The target is an abasic site processing protein from bacteria: MCGRITLTDPTRALAHLLGAPPAAVPPRRYNVAPGEAIAAVRAAPGGGRELVWLRWGLIPPWAKEARIGHRMINARAETVAERPAFRASFRHRRCLIPVDGFYEWGPGPGGRRQPYWITLADGTPFALAGLWERWRPPEGGEAVESCTILTCPANDLVAPIHPRMPVILPEPDHAAWLDPALTDPGRLRPLLRPYPARAMRARPASTRVNDPRHDAPDCLEP

The starting design was a 64-residue minibinder: MLTLSNLSEEAREEFDRKYREILARAGSRSEAYDMMVELFEEFNAKDDDEDYEKFVEYLIALRR

The predicted pose of the binder on its target:
């Protein structure tokens, strides 16, 4: 399960995805956890791209309660096109989730679980493949927009740490992924592959990251 | 009544049987909803966009 991400340089990450500086710069984040509103980029209704805030944990439009989203922080690329919770979002409501890294827990010294901070080898920000949805509570109230992060089998770098990794979309794939006119699963599924291991780096992170309330630069330090 | 028209004959007959059983057996709207979600998971893998949307609209109405 991919359940922790970082956005330590949001200005840089968002400027690249939006093609312009964001109007409002999000705070730097070192330990973003499920259930939070996270930055995402999607196609804007009038064209171009927009920055939005989506609750991490996708809530299907038919859900009785928002809490079902706790089980929907990830969607497996192998089945996403067929799963009722994700099928419509996969075809029509895709997004990019800007990050500069993510954590996974793996074997550590003395048999203890060790968090690893996983990034591109060159330290540049990147984009995770996401899906979004809009849910209206049955009892009334404001709609909730939410997202899930796609996962795939781990590459050779991540596999020793964890069997799954988030789908990282290289820039040439961003336009197709965000294109609302592209609805064919046969065109979309080939984009959902593990990022090349040789282009990535993993290093031990601080166990402080285990507490989701701890959100400081020292999360990144072993 | 929910009718999925784009399934194969075999799949449609099985769906219709299970759907009628839910309508007969469920003791409340909440129970019917839960059973229909399970049926949706079972039949979505053979999906047609029109039938999928009908099912989604039905679930949205039923959850109320």
């Amino acid at each position: 399960m991919c359940g922790r991400i970082t956005l330590t340089d949001p200005t840089r990450a968002l400027a690249h995805l939006l093609g312009a500086p964001p109007a409002a710069v999000p705070p730097r984040r070192y330990n973003v956890a499920p259930g939070e509103a996270i930055a995402a980029v999607r196609a804007a209704p009038g064209g171009g791209r927009e920055l939005v805030w989506l609750r991490w944990g996708l809530i299907p439009p038919w859900a009785k309660e928002a809490r079902i989203g706790h089980r929907m922080i990830n969607a497996r690329a192998e089945t996403v096109a067929e799963r009722p919770a994700f099928r419509a979002s996969f075809r029509h409501r895709r997004c990019l989730i800007p990050v500069d890294g993510f954590y996974e827990w793996g074997p550590g010294p003395g048999g203890r679980r060790q968090p690893y901070w996983i990034t591109l080898a060159d330290g540049t920000p990147f984009a995770l493949a996401g899906l979004w949805e809009r849910w209206r509570p049955p009892e009334g109230g404001e709609a909730v927009e939410s997202c899930t992060i796609l996962t795939c089998p781990a590459n050779d770098l991540v596999a020793p740490i964890h069997p799954r990794m988030p789908v990282i979309l290289p820039e040439p794939d961003h336009a197709a992924w965000l294109d609302p006119a592209l609805t064919d699963p046969g065109r979309l599924r080939p984009l959902l592959r593990p990022y090349p291991a040789r282009a990535m780096r993993a290093r031990p992170a601080s166990t402080r990251v285990n507490d989701p309330r701890h959100d400081a630069p020292d999360c990144l330090e072993p | 009544m929910l009718t999925l028209s784009n399934l194969s004959e075999e799949a449609r007959e099985e769906f219709d049987r299970k759907y009628r059983e839910i309508l007969a057996r469920a003791g409340s709207r909440s129970e019917a909803y839960d059973m229909m979600v399970e049926l949706f998971e079972e039949f979505n893998a053979k999906d047609d966009d029109e039938d999928y949307e009908k099912f989604v609209e039905y679930l949205i109405a039923l959850r109320r």

The site on the target has a loop running from P61 to K64, with the large aromatic W62, and a neighboring stretch from W135 to P138. Its other part sets P84 and A88 among the charged E82, R83, R87 and R91. All structures and binding effects described here were computed, and only experiments could confirm them. The starting design, which had no reliable predicted placement on the target, served as the first lead.

## Candidate 1: D47E + R63L

The binder's D47 sat in a loop and R63 in helix 3, neither with assignable contacts. Predicted binding was weaker than that of the current lead. The variant could not be placed reliably either, so contacts offered no explanation.

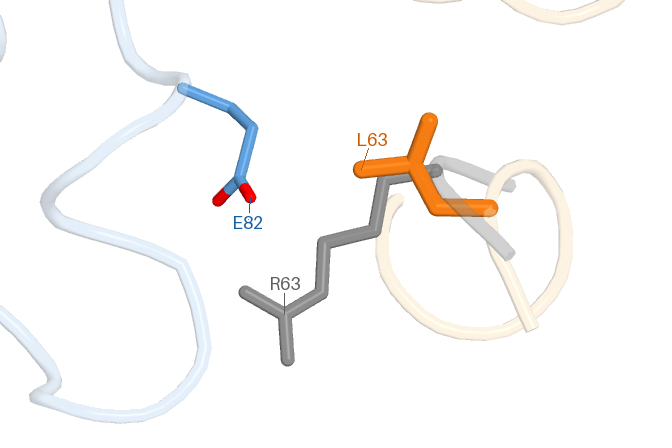
R63L near target E82, with the old binder laid onto the new pose, the old side chain gray, the new one orange and the target blue. The close-ups each come from a single predicted structure, whose polar contacts are dashed; the discussion ignores those that don't recur across predictions.

## Candidate 2: Y33H + N44S

Both substitutions fell in the binder's helix 2, where Y33 and N44 had no defined partners. The computed verdict was strongly favorable, and this became the current lead. The binder now took a definite position: H33 lay against target W62 and K64 and hydrogen-bonded to the W62 backbone, while S44 rested on target P84. Smaller side chains may have let the helix settle closer, though neither could be credited alone.

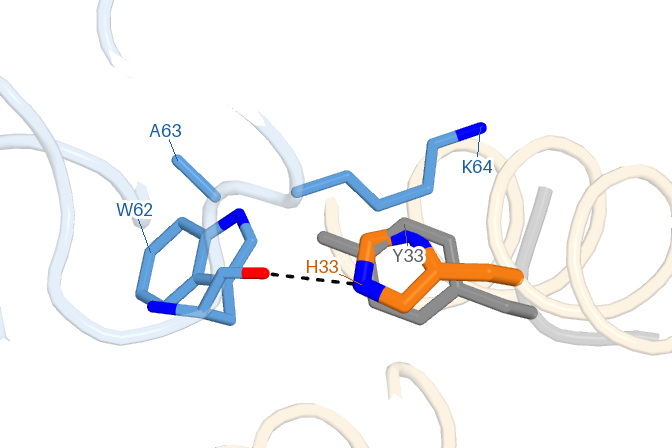
Y33H with target W62, A63 and K64.

## Candidate 3: Y52F + R63M

In helix 3, the binder's Y52 hydrogen-bonded to the target's P84 backbone and lay against P84, R87 and A88. Binder R63 bonded to the target backbone at P61, A63 and R136 and touched P138. The pair sharply reduced predicted binding, and the defined placement was lost. Phenylalanine lacks the hydroxyl and methionine the guanidinium, so missing hydrogen bonds were a likely cause.

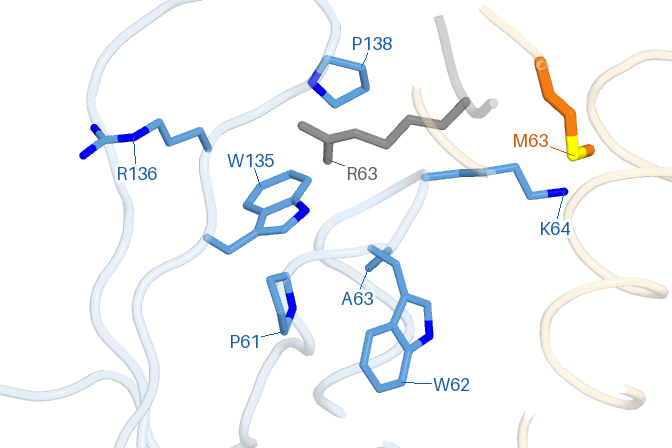
R63M, laid onto the earlier pose, with target residues including P61, A63, R136 and P138.

## Candidate 4: F40V + K46Q

On helix 2, the binder's F40 touched target W62 and P84, and K46 bonded through its backbone to target R87. These substitutions greatly weakened modelled binding, leaving no dependable pose. Valine probably could not span the space that the ring had filled, though K46Q may have contributed.

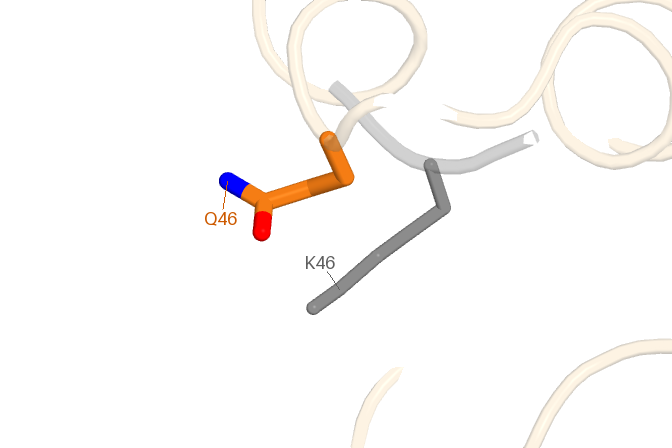
K46Q, laid onto the earlier pose, with no target residue close enough to draw.

## Candidate 5: A32L + D47L

The binder's A32, in helix 2, had no lasting target contact, while its loop residue D47 formed a salt bridge with target R91. The variant was predicted to be strongly affinity-enhancing and became the current lead. The salt bridge was gone, but the backbones of L47 and S44 now bonded to target R87, and binder R63 reached target K64. L32 stayed off the interface. A reshaped loop or a better-supported helix could explain the gain.

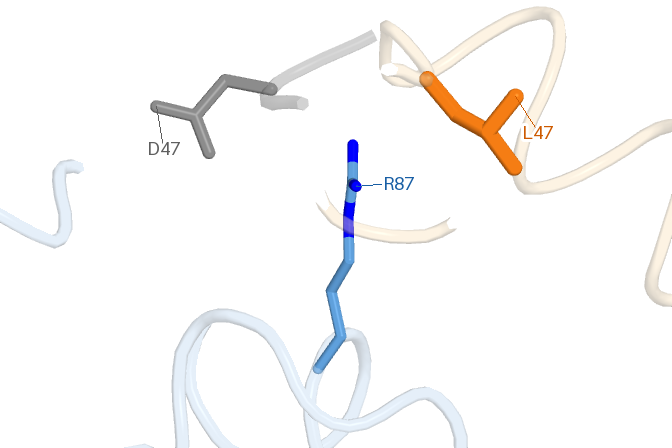
D47L with target R87, the old binder laid onto the new pose.

## Candidate 6: V37I + L59I

The binder's V37 in helix 2 grazed target W62, and L59 in helix 3 rested against it. Binding was computed to be far weaker than the current lead's. Both isoleucines touched W62, while binder R63 lost its contact with target K64. Altered shape around the tryptophan may have shifted the helices, but the contacts hardly explained so large a drop.

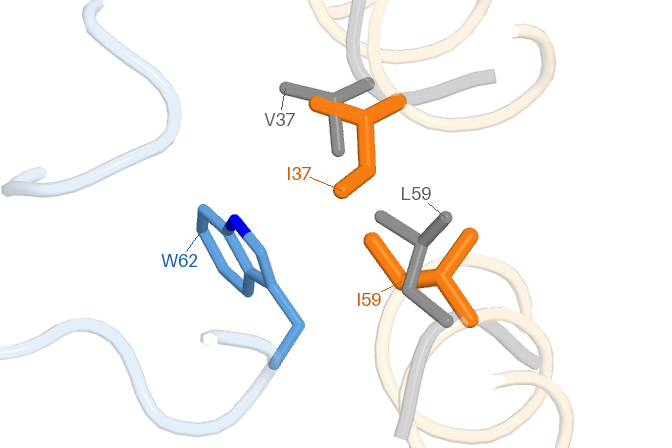
L59I and V37I with target W62.

## Candidate 7: E41A + L47R

In helix 2, the binder's E41 formed a salt bridge with target R83 and touched P84, while binder L47 bonded through its backbone to target R87. The prediction was strongly unfavorable, with no settled placement. Removing an acid and adding an arginine both plausibly worked against this arginine-rich surface.

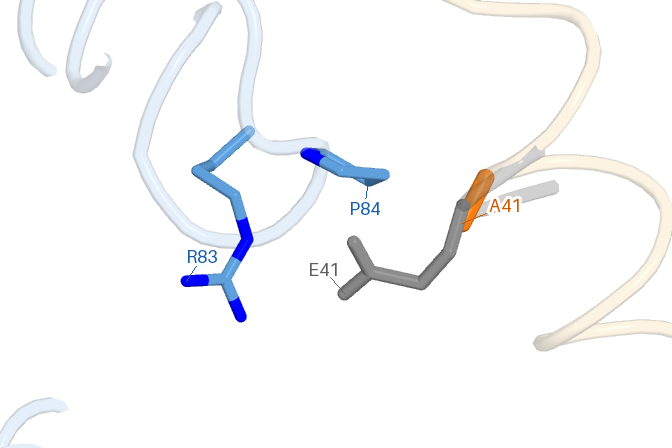
E41A, laid onto the earlier pose, with target R83 and P84.

## Candidate 8: V37I + S44G

Binder V37 only brushed target W62. Binder S44 touched target P84, bonded to the E82 backbone and used its own backbone to hold R87. The pair left predicted binding about the same and was not kept. G44 preserved the R87 bond, I37 leaned on W62, and binder A45 met E82, perhaps offsetting the serine's lost contacts. This tolerance pointed toward L59I as the trouble in candidate 6, without isolating it.

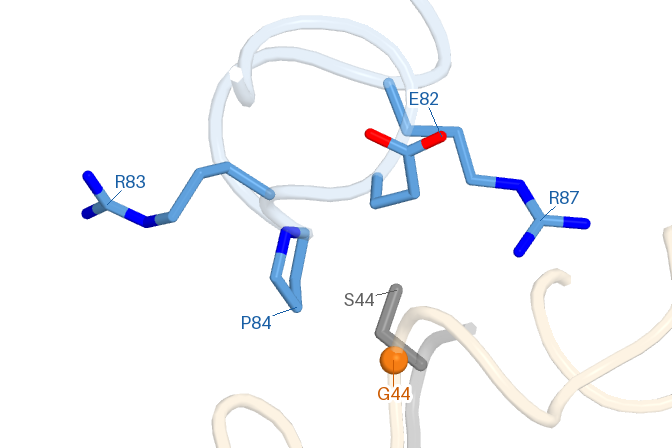
S44G with target E82, R83, P84 and R87.

## Candidate 9: D49R + R63M

The binder's D49, in helix 3, formed salt bridges with target R87 and R91. Its R63 lay against target W62, K64 and P138 and bonded to the A63 and R136 backbones. The substitutions cut modelled binding severely, and no reliable pose remained. Charge repulsion at 49 and lost hydrogen bonds at 63 were both plausible causes.

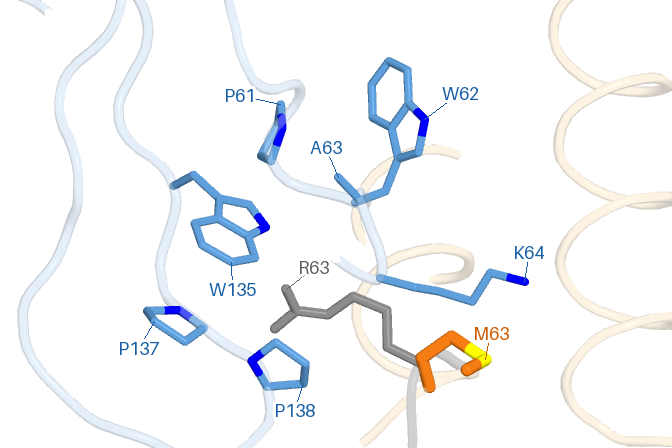
R63M, laid onto the earlier pose, with target residues including W62, A63, K64 and P138.

## Candidate 10: L47Y + R63Y

Binder L47 held target R87 through its backbone, and binder R63 linked the target's W62 and P138 loops. This variant was predicted to be strongly affinity-reducing and could not be positioned with confidence. Tyrosine can offer the same backbone bond at 47 but cannot mimic a guanidinium at 63, making R63Y the likelier cause.

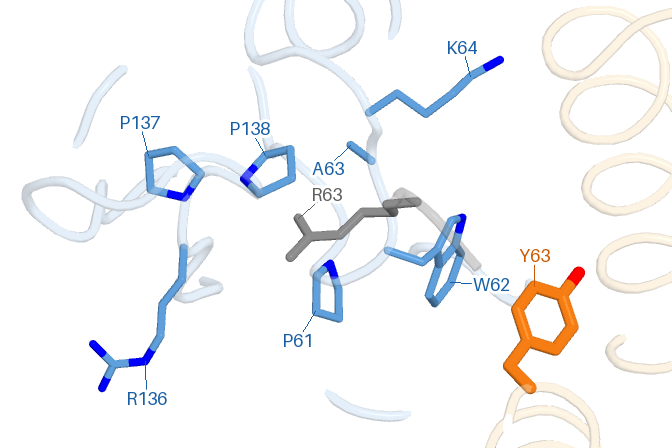
R63Y, laid onto the earlier pose, with target P61 to K64 and R136 to P138.

## Candidate 11: V37A + Y52F

Binder V37 lay at the edge of target W62, while binder Y52 sat against target P84, R87 and A88, bonded to the P84 backbone. Expected binding fell far below the current lead's, and the placement became uncertain. A second large loss involving Y52F suggested that the hydroxyl mattered, although each came with another substitution.

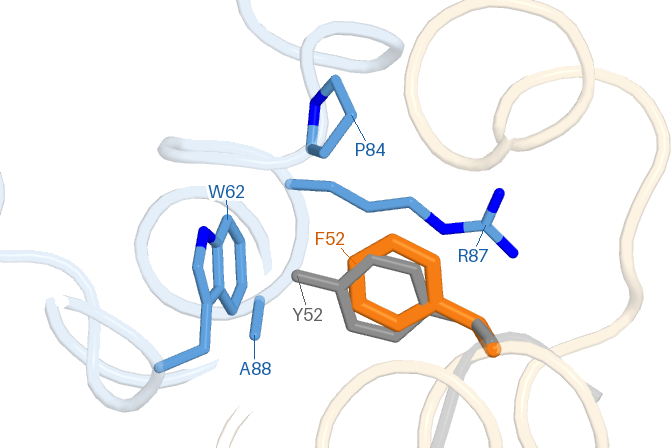
Y52F, laid onto the earlier pose, with target W62, P84, R87 and A88.

## Candidate 12: Y52N + R63H

The binder's Y52 and R63 both bonded to target backbone, the former at P84 and the latter at A63 and R136. The computed verdict was heavily unfavorable, with no convincing pose. Both replacements can form hydrogen bonds but are shorter, so reach probably mattered as well as polarity.

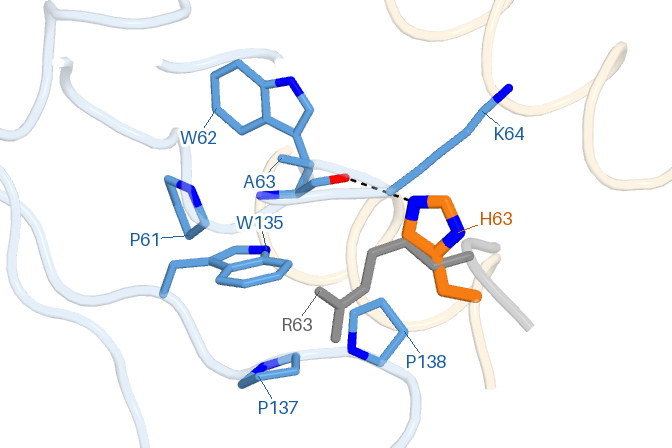
R63H with target residues including W62, A63, K64 and P138.

## Candidate 13: L47F + D49N

Binder L47 made its backbone bond to target R87, and binder D49 paired with target R87 and R91. The substitutions did not appreciably alter predicted binding, and the current lead stood. F47 kept the backbone bond, and N49 hydrogen-bonded to R87 in place of the salt bridges. A neutral polar group thus seemed adequate at 49, at least alongside F47.

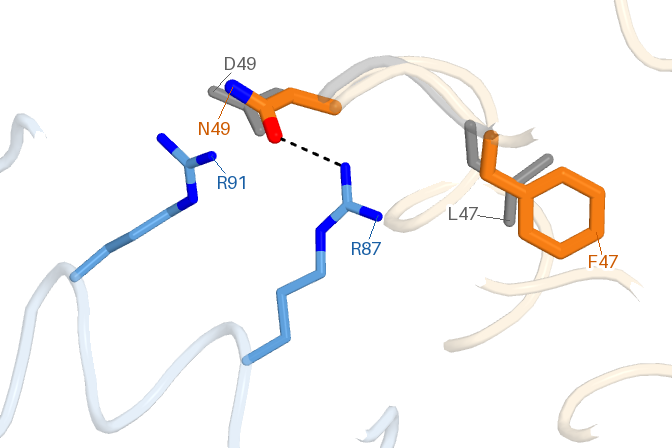
D49N and L47F with target R87 and R91.

## Candidate 14: M36I + A45P

Neither M36 nor A45, in the binder's helix 2, touched the target consistently. Together the substitutions boosted modelled binding, giving a new current lead. P45 rested against target E82, while I36 made no lasting contact. Proline near the helix's end may have stiffened the turn into the loop, though an internal effect of I36 was also possible.

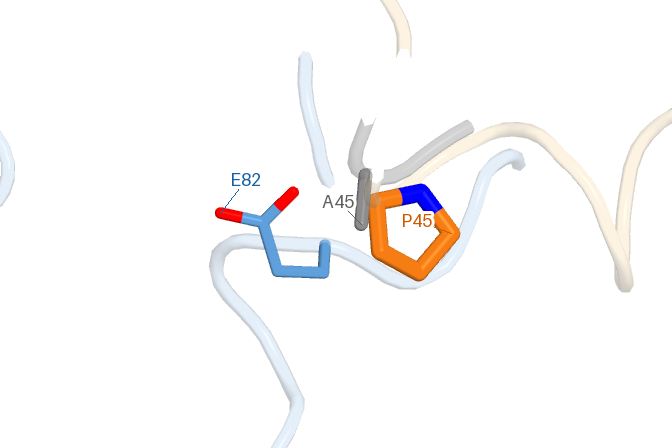
A45P with target E82.

## Candidate 15: I60K + A61E

In the binder's helix 3, I60 touched target P61 and W62, while binder A61 had no regular partner. The variant was computed to be roughly affinity-neutral and was set aside. K60 lost P61 but still touched W62, presumably through the hydrocarbon part of its side chain, and E61 stayed clear of the target.

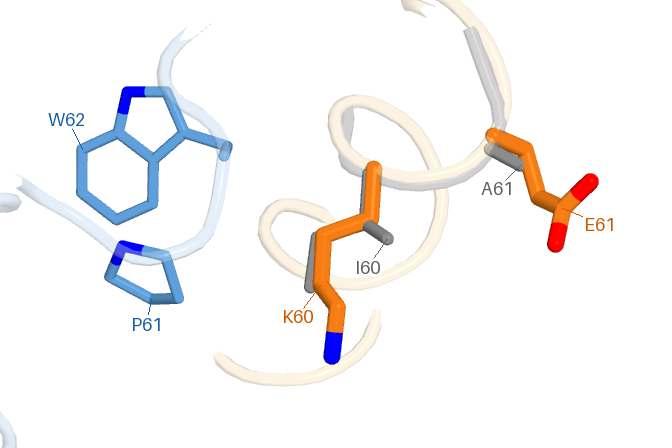
I60K and A61E with target P61 and W62.

## Candidate 16: F40A + D48N

Binder F40 spanned target W62 and P84, and the binder's loop residue D48 skimmed target R87. Predicted binding was weaker than the current lead's. A40 reached only P84, N48 still skimmed R87, and binder Y52 lost target A88. Binder V37, S44 and D49 gained contacts with target W62, R87 and R91, respectively, but apparently too little to compensate. As with F40V, losing the ring was the likely cost.

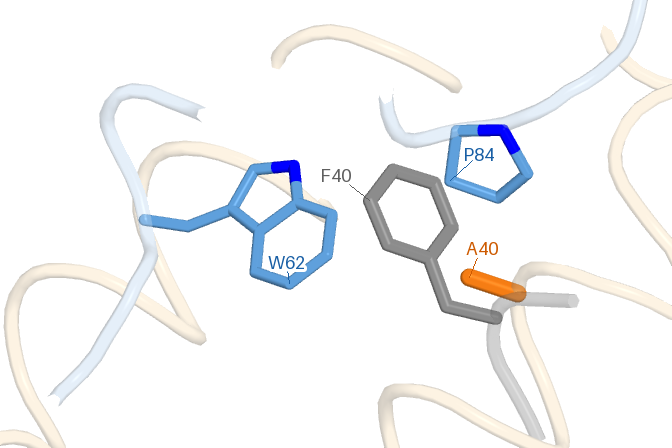
F40A with target W62 and P84.

## Candidate 17: I22A + E57Q

The binder's I22 in helix 1 and E57 in helix 3 had no persistent target contacts. The computed verdict was neutral, and the current lead stayed. Neither new residue engaged the target. Binder D48 gained a backbone bond to target R87 while binder P45 left target E82, changes that may have balanced out.

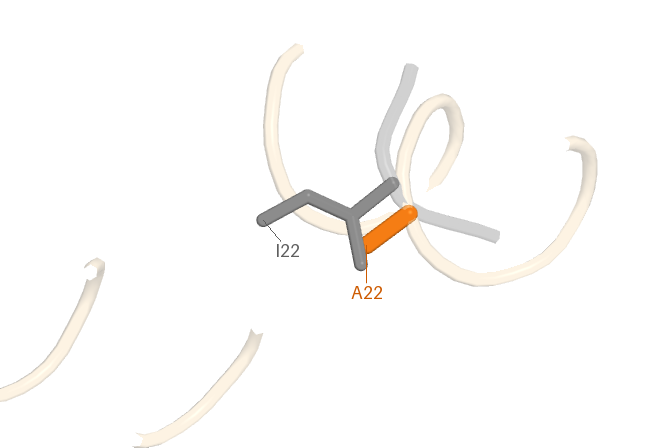
I22A, with no target residue close enough to draw.

## The final design

Candidate 14 was the best overall, carrying A32L + Y33H + M36I + N44S + A45P + D47L. It had a confidently modelled interface and far better predicted binding than the start.

Its sequence was: MLTLSNLSEEAREEFDRKYREILARAGSRSELHDMIVELFEEFSPKLDDEDYEKFVEYLIALRR

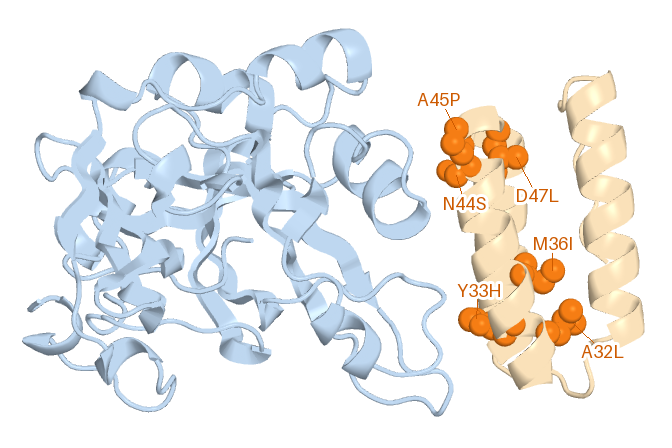
The whole final complex, with the target pale blue, the binder pale orange and side chains that differ from the start as orange spheres.

The predictions favored a binder whose helices 2 and 3 enclosed target W62. Binder F40 reached both W62 and P84, with V56, L59 and I60 adding hydrophobic cover for the tryptophan. Binder H33 bonded to the W62 backbone, while S30 and D34 gave target K64 polar and acidic partners. Long side chains that bonded to target backbone appeared especially valuable: tyrosine at binder position 52 and arginine at 63. Every candidate replacing either fared worse, though none changed one alone.

Against the target's basic patch, the predictions favored an acid at binder position 41 for R83, an acid or neutral amide at 49 for R87, and backbone bonds to R87 from positions 44 and 47. Small residues suited 44, proline suited 45, and leucine or phenylalanine suited 47. Binder L32 and I36 accompanied gains without steadily touching the target. The changes to avoid, on this paired evidence, were arginine at 47 or 49, loss of the acid at 41, a smaller residue at 40, probably isoleucine at 59, and any of the tested replacements for Y52 or R63.